Mutating an antibody Fv against a Paracoccaceae response regulator receiver domain

The target, a response regulator receiver domain-containing protein from Paracoccaceae: MSRLILIVEDEILVGLDLSEALHEAGFRTRLARDMFSALRIALEDTVDLATMDVNLAHDTDGVETAIRLRQAHDVPSVFVSASLDGKTRERAQASGPVGFLDKPVATQQLVGVVTRYLAQADAAGPRA

The starting Fv (heavy chain H: and light chain L:, each numbered sequentially; unprefixed residues are the target's): VH: QVQLKESGPGLVAPSQSLSITCTVSGLSISDEWFNWVRQPPGKGLEWLGMIVPKGRTFYNSTLKSRLSISKDNSKSQIFLKMNSLQTIDDARYYCVREDTDLFLPEYWGQGTLVTVSA VL: QAVVTQESALTTSPGETVTLTCRSSTGAVSNRYPVNWVQEKPDHLFTGLIGAYGRRAPGVPARFSGSLIGDKAALTITGAQTEDEAIYFCALSNLLQAVFGGGTKLTVL

Co-folded model of the target and the binder:
Amino acid sequence: MSRLILIVEDEILVGLDLSEALHEAGFRTRLARDMFSALRIALEDTVDLATMDVNLAHDTDGVETAIRLRQAHDVPSVFVSASLDGKTRERAQASGPVGFLDKPVATQQLVGVVTRYLAQADAAGPRA
Amino acid sequence: QVQLKESGPGLVAPSQSLSITCTVSGLSISDEWFNWVRQPPGKGLEWLGMIVPKGRTFYNSTLKSRLSISKDNSKSQIFLKMNSLQTIDDARYYCVREDTDLFLPEYWGQGTLVTVSA
Amino acid sequence: QAVVTQESALTTSPGETVTLTCRSSTGAVSNRYPVNWVQEKPDHLFTGLIGAYGRRAPGVPARFSGSLIGDKAALTITGAQTEDEAIYFCALSNLLQAVFGGGTKLTVL
């Protein structure tokens, strides 16, 4: 079963570009533009990892979204944002982040981070 | 045009199980979110749980051990089972379809009254 | 477990603006959680009015608006009408659990 990546990004074209790159790498994807939509997808599906922008639609907060995804669903996040200052990175630590990527980011750089993380999770085995 | 209709037993003896069927017409249930809610006589509303499109279920944490929600997409039915009923479970039980864009329990059935009596 | 508190009853007149409130025992109500408003009319006729982010359901009159006022959620009816006489419930959700308020009986005289 291919892994599911939740793309949390309010800019539709950016989300679609990330989705295409991840599909080409063999992942399934779902997109969300705001916090509640992201959290709802995690209720519906088993999400293996999220890519997370900090500023989301409806003035919702990507850092809070990542924290709630970790706490309720054990879903890790890689942050991809132009808004990654030191205070934001510190707040994000409560989510146990996989990594931080400053926009603009090459889609292959993101795919590499996602692939490496999930390969490490597979090597830890069923008992992780 | 969308209708939700609950069908249940009416009377249940103490310590027995409750089974209610919600039959949905006017839409396919396979991509929809459903909640169960109850209203004890003269009291407010209590959320019981929900079922998501792919069949995962989530329950009111205080009632979780007694509840089971399931569905049959081909029959357009959502089911509620509740075990070990007592008189505190007297209520009108509602099937509710949630609007996924609004996160809103928008369409409600008329509910079915359940009374627990000896 | 959160306790959600609403006014038990309010009375208004046609044409007046009335505001119903919804408070959580666990802290200030904020846009970090969905807030819903549901209307009950006789006999057991429930409809959803206001969903997340204060958005009205399709067909709900524009006189209904949802907002946050201070540490509470609010439902405002601007220019109340006699058909608005109903019981109004708010619900607060963290998307894993939902809690309804006790309901506000609105009388329009």

All structures and binding effects here were computed, not measured.

Carrying L:tyrosine 33 to asparagine and L:tyrosine 53 to arginine, the first trial's complex appeared less stable in prediction than the start. L:Tyr33 in CDR-L1 had rested against Arg68, while L:Tyr53 in CDR-L2 had hydrogen-bonded to Asp34 and packed against Asp34, Phe36, His58 and Thr60. Losing those rings may have hurt, but the variant could not be placed reliably.

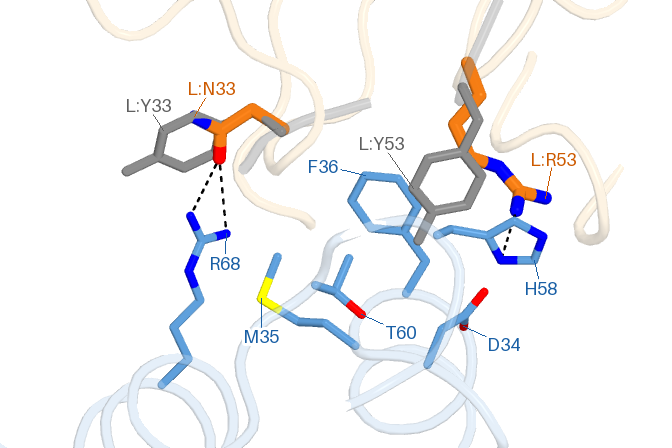
L:Tyr53 to arginine and L:Tyr33 to asparagine near Asp34, Phe36 and Arg68, with old side chains gray, new ones orange and target residues blue. In every panel, a dashed line is a polar contact in that particular model; the text counts only contacts that most of the models share.

Trial 2, H:lysine 54 to arginine with L:arginine 32 to tyrosine, was classed as reducing predicted affinity. The original residues had formed salt bridges, H:Lys54 in CDR-H2 with Asp45 and L:Arg32 in CDR-L1 with Glu64. The new binding geometry was uncertain, so neither mutation could be singled out.

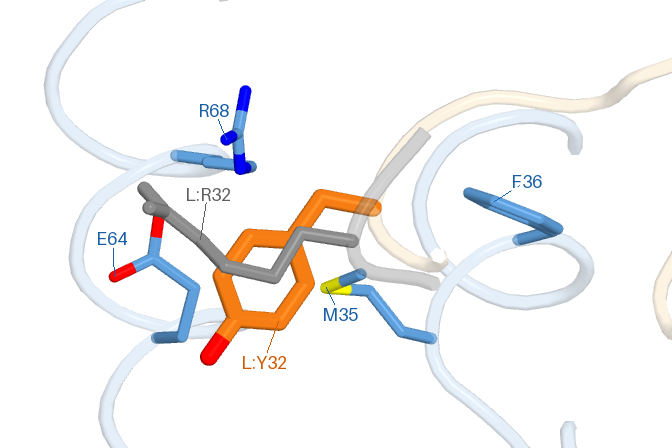
L:Arg32 to tyrosine near Met35, Glu64 and Arg68.

Trial 3 combined H:valine 52 to lysine, H:arginine 56 to tyrosine and L:tyrosine 53 to glutamate, and was predicted to bind far more loosely. H:Val52 had only grazed the target, but H:Arg56 had hydrogen-bonded to the backbone of Ala42 and Leu43. No dependable pose emerged, though a glutamate beside Asp34 could plausibly have been repelled.

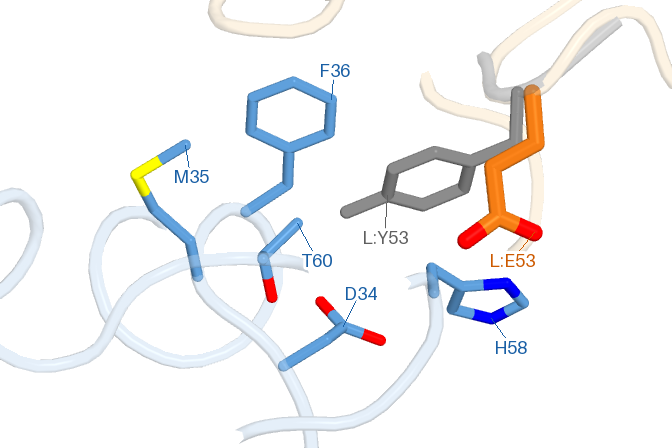
L:Tyr53 to glutamate, overlaid on the earlier pose, near Asp34, Phe36 and His58.

As for trial 4, L:arginine 32 to asparagine plus L:tyrosine 53 to phenylalanine, it bound about the same in the model. L:Asn32 traded the Glu64 salt bridge for contact with Met35 and a hydrogen bond to the Asp61 backbone. L:Phe53 lost the bond to Asp34 but kept the ring's packing. The start remained the best design so far.

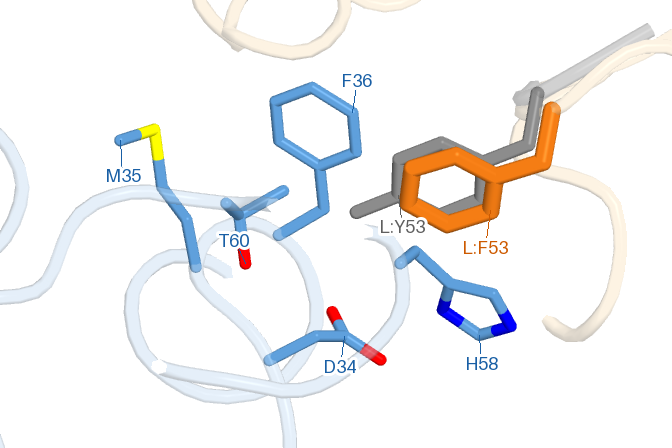
L:Tyr53 to phenylalanine among Asp34, Phe36, His58 and Thr60.

With H:valine 52 to glycine, L:tyrosine 53 to leucine and L:asparagine 94 to methionine introduced in trial 5, predicted affinity fell sharply. L:Asn94 in CDR-L3 had bonded to Arg68 through its backbone. Leucine may have been a poor substitute for a flat ring at L:53, but three mutations and an unresolved pose left that a guess.

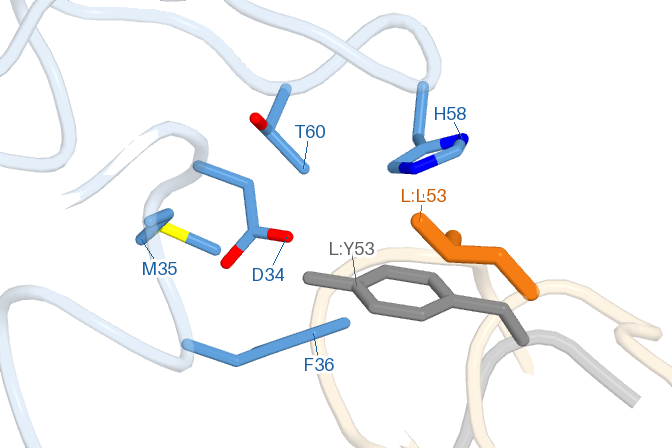
L:Tyr53 to leucine near Phe36, His58 and Thr60.

Carrying only L:arginine 32 to glutamine, the modelled complex in trial 6 appeared more stable and became the best design so far. L:Gln32 kept its main-chain bond to Arg68, yet the Glu64 salt bridge vanished, as did one between H:Glu98 and Arg40. Those losses did not explain the gain; perhaps a neutral side chain sat more comfortably near the positive Arg68.

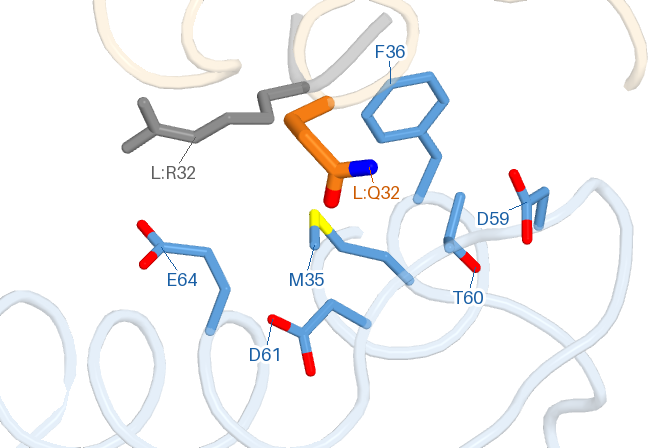
L:Arg32 to glutamine near Met35, Asp61 and Glu64.

Trial 7, H:arginine 56 to glycine, came out as strongly affinity-reducing in the prediction. The arginine had hydrogen-bonded to the backbone of Ala42, Leu43 and Asp45, and glycine made no lasting contact. Carbonyls exposed at a helix end suit a positive hydrogen-bond donor, which probably explained the cost of this single mutation.

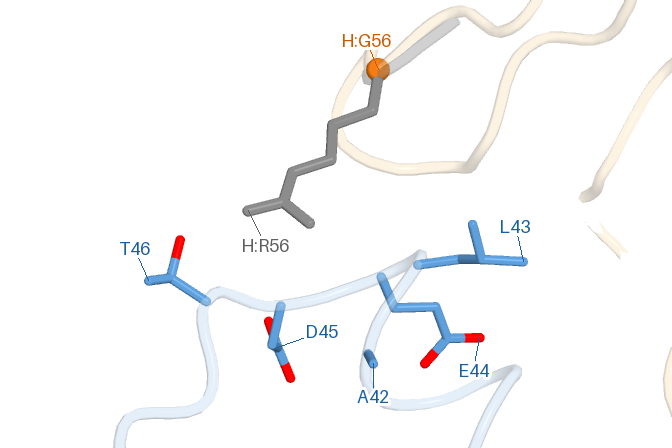
H:Arg56 to glycine beside Ala42, Leu43 and Asp45.

Trial 8 brought H:phenylalanine 103 to arginine, L:tyrosine 33 to arginine and L:leucine 96 to phenylalanine, and was expected to bind more loosely than the best design so far. H:Arg103 in CDR-H3 kept contact with Phe36 but not Arg40, L:Arg33 let go of Arg68, and L:Phe96 still met Leu43. H:Arg56 also lost two backbone bonds. Adding positive charges near two target arginines may have been unfavorable.

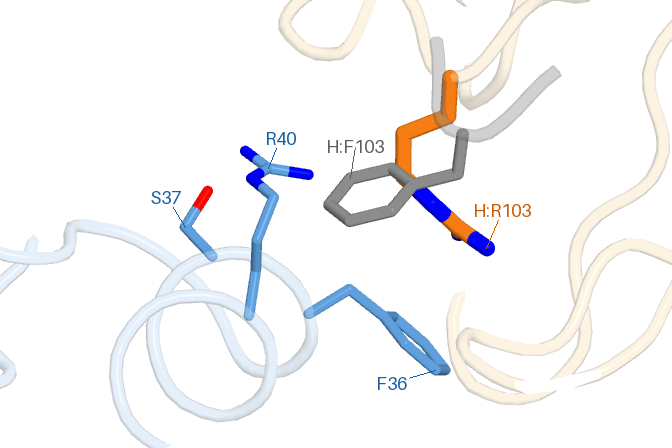
H:Phe103 to arginine near Phe36 and Arg40.

In trial 9, the variant with H:phenylalanine 103 to leucine and L:tyrosine 33 to isoleucine bound better in the model and was carried forward. H:Leu103 packed against Phe36 alone, while L:Ile33 left Arg68 and just brushed Phe36. Meanwhile L:Gln32 gained contact with Thr60 and hydrogen bonds to the Asp59 and Asp61 backbone. The smaller hydrophobic residues may have let CDR-L1 settle against that stretch.

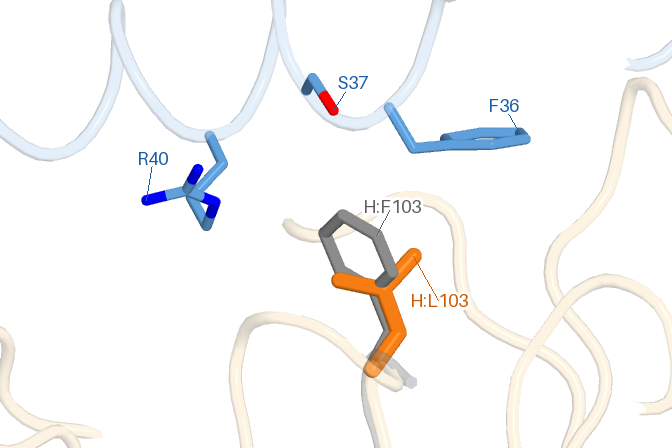
H:Phe103 to leucine near Phe36 and Arg40.

With H:lysine 54 to histidine, H:leucine 103 to valine and L:leucine 95 to isoleucine introduced in trial 10, computed affinity fell. H:His54 replaced the Asp45 salt bridge with a hydrogen bond, and the shorter H:Val103 scarcely reached Phe36. L:Ile95 shifted from Phe36 and Leu39 to Leu39, Arg40 and Leu43. Thinner coverage of Phe36 was one possible cause.

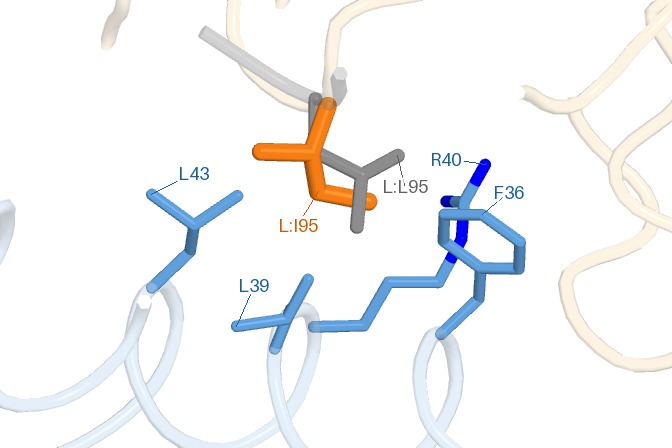
L:Leu95 to isoleucine among Phe36, Leu39, Arg40 and Leu43.

Carrying H:tryptophan 33 to glutamate, H:arginine 56 to tryptophan and L:leucine 95 to valine, the complex in trial 11 appeared far less stable in prediction and had no trustworthy pose. H:Trp33 in CDR-H1 had covered Arg40, Leu43 and Glu44 and hydrogen-bonded to Glu44. Putting an acid there presumably hurt, as did removing the arginine that trial 7 had shown to matter.

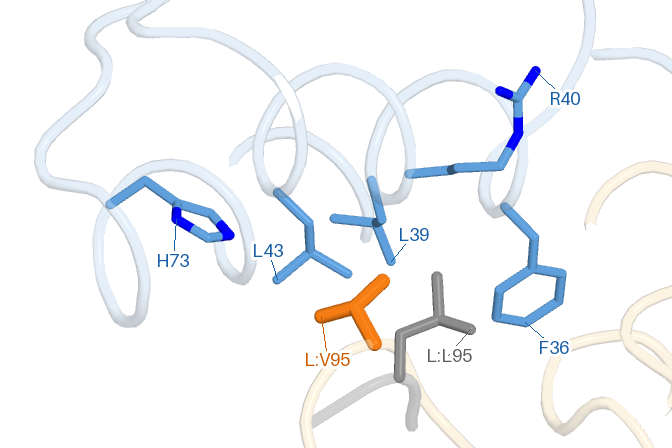
L:Leu95 to valine, overlaid on the earlier pose, near Phe36, Leu39 and Leu43.

Trial 12, the reversion of L:glutamine 32 to arginine, was classed as lowering predicted affinity. Arginine kept the Met35 and Arg68 contacts but lost those with Asp59, Thr60 and Asp61, and H:Trp33 lost hold of Glu44. The salt bridge between H:Glu98 and Arg40 returned without rescuing it. As in trial 6, glutamine was favored, here probably because its amide fitted the target's backbone.

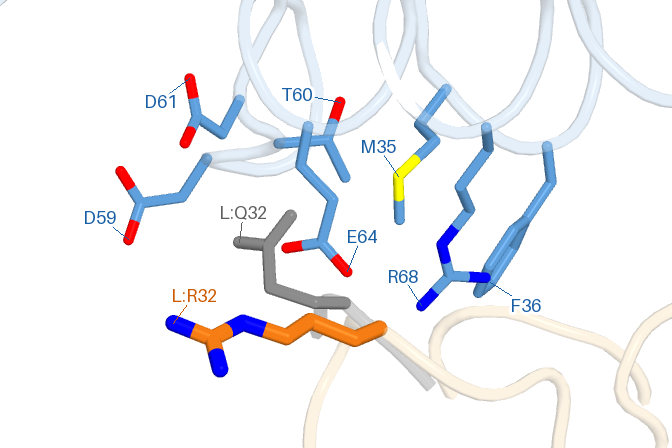
L:Gln32 to arginine near Asp59, Thr60, Asp61 and Arg68.

Trial 13 paired H:proline 53 to serine with H:lysine 54 to asparagine; it was predicted to bind more tightly and became the best design so far. The proline had by then no stable contact, and serine only skimmed Glu44. H:Asn54 gave up the Asp45 salt bridge to pack against Glu44 and hydrogen-bond to its backbone. A short amide may have suited the helix end, although serine could also have helped by relaxing the loop.

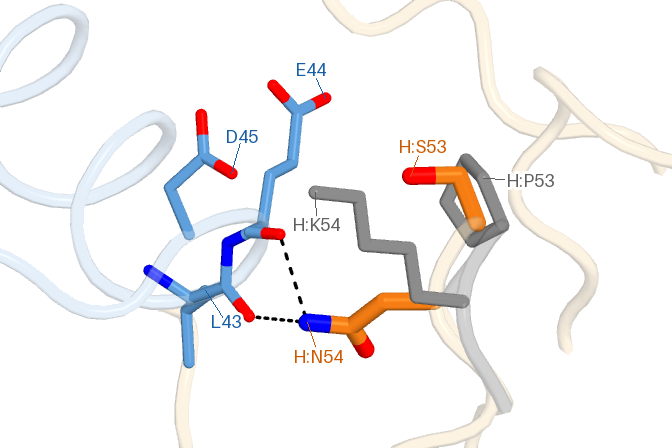
H:Lys54 to asparagine and H:Pro53 to serine beside Leu43, Glu44 and Asp45.

Then came trial 14, with H:proline 105 to leucine, L:proline 34 to isoleucine and L:asparagine 94 to aspartate, which bound better in the model and was kept. H:105 had no lasting target contact either way, L:Ile34 packed against Phe36 as proline had, and L:Asp94 came lightly against Arg68. Charge attraction there might have helped, but L:Gln32 lost its Asp59 and Thr60 contacts, and the cause of the gain stayed unclear.

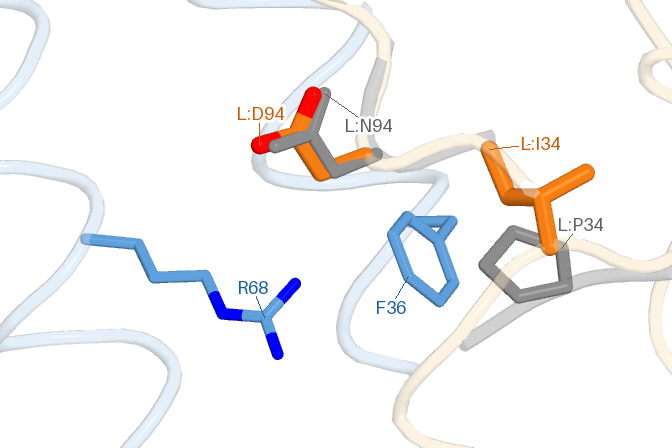
L:Pro34 to isoleucine and L:Asn94 to aspartate near Phe36 and Arg68.

With L:tyrosine 53 to phenylalanine introduced alone in trial 15, predicted affinity held steady, and the mutation was not retained. Hydrogen bonds to Asp34 and the Phe36 backbone disappeared, while the ring's packing survived and L:Gln32 regained its Asp59 bond. The hydroxyl therefore seemed dispensable.

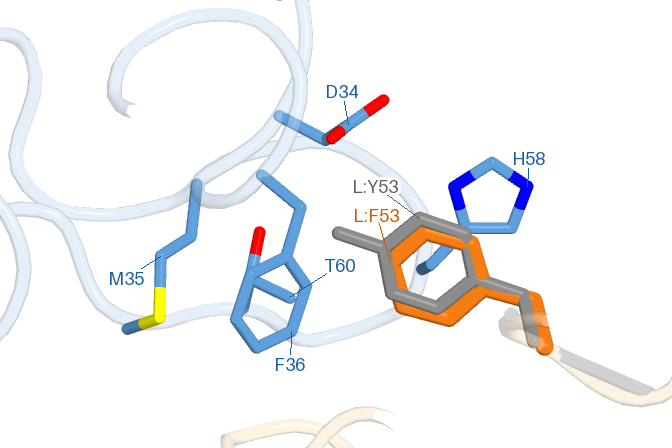
L:Tyr53 to phenylalanine beside Asp34, Phe36, His58 and Thr60.

Carrying H:glutamate 98 to phenylalanine, L:tyrosine 53 to phenylalanine and L:alanine 98 to tryptophan, the modelled complex in trial 16 appeared more stable, and all three were kept. L:Phe53 packed against Phe36, His58 and Thr60, L:Arg55 gained a hydrogen bond to His58, and L:Gln32 recovered Asp59 and Thr60, though L:Leu95 left Phe36. Neither residue 98 held a contact with the target before or after. Since L:Phe53 alone had been neutral, the other two rings may have acted indirectly, by supporting the loops.

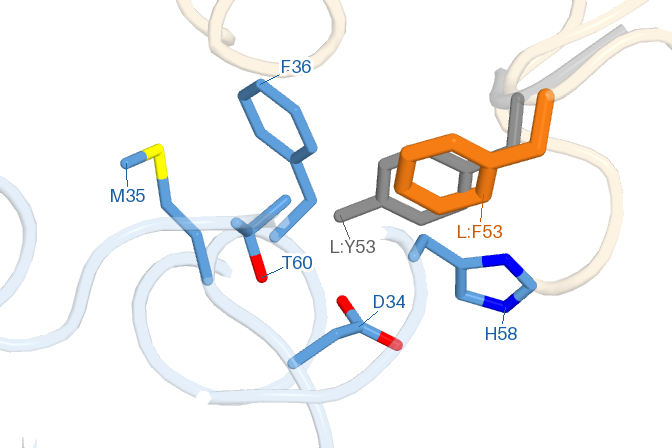
L:Tyr53 to phenylalanine with Phe36, His58 and Thr60.

That variant was the best overall, with a confidently modelled interface and far better predicted binding than the start: VH: QVQLKESGPGLVAPSQSLSITCTVSGLSISDEWFNWVRQPPGKGLEWLGMIVSNGRTFYNSTLKSRLSISKDNSKSQIFLKMNSLQTIDDARYYCVRFDTDLLLLEYWGQGTLVTVSA VL: QAVVTQESALTTSPGETVTLTCRSSTGAVSNQIIVNWVQEKPDHLFTGLIGAFGRRAPGVPARFSGSLIGDKAALTITGAQTEDEAIYFCALSDLLQWVFGGGTKLTVL

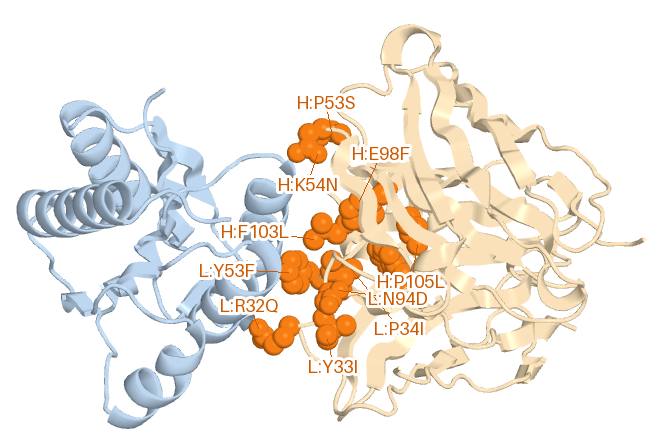
The final complex, with the target pale blue, the binder pale orange and side chains differing from the start as orange spheres.

Overall, the predictions favored hydrophobic cover for the helix bearing Phe36, Leu39, Arg40 and Leu43. Around Phe36 that meant an aromatic ring at L:53, with or without a hydroxyl, leucine at H:103 and isoleucine at L:34. Along the rest of the helix, H:Trp33, H:Phe58, H:Thr100, L:Leu95 and L:Leu96 supplied the packing.

At the edges, they favored hydrogen bonds to the target's backbone over the original salt bridges: arginine at H:56 and asparagine at H:54 for the helix end, and glutamine at L:32 for Asp59 and Asp61. The clearest things to avoid were removing H:Arg56 and restoring arginine at L:32. Nonaromatic residues at L:53, an acid at H:33, and arginine at H:103 or L:33 also looked unfavorable, though they were only tested alongside other mutations.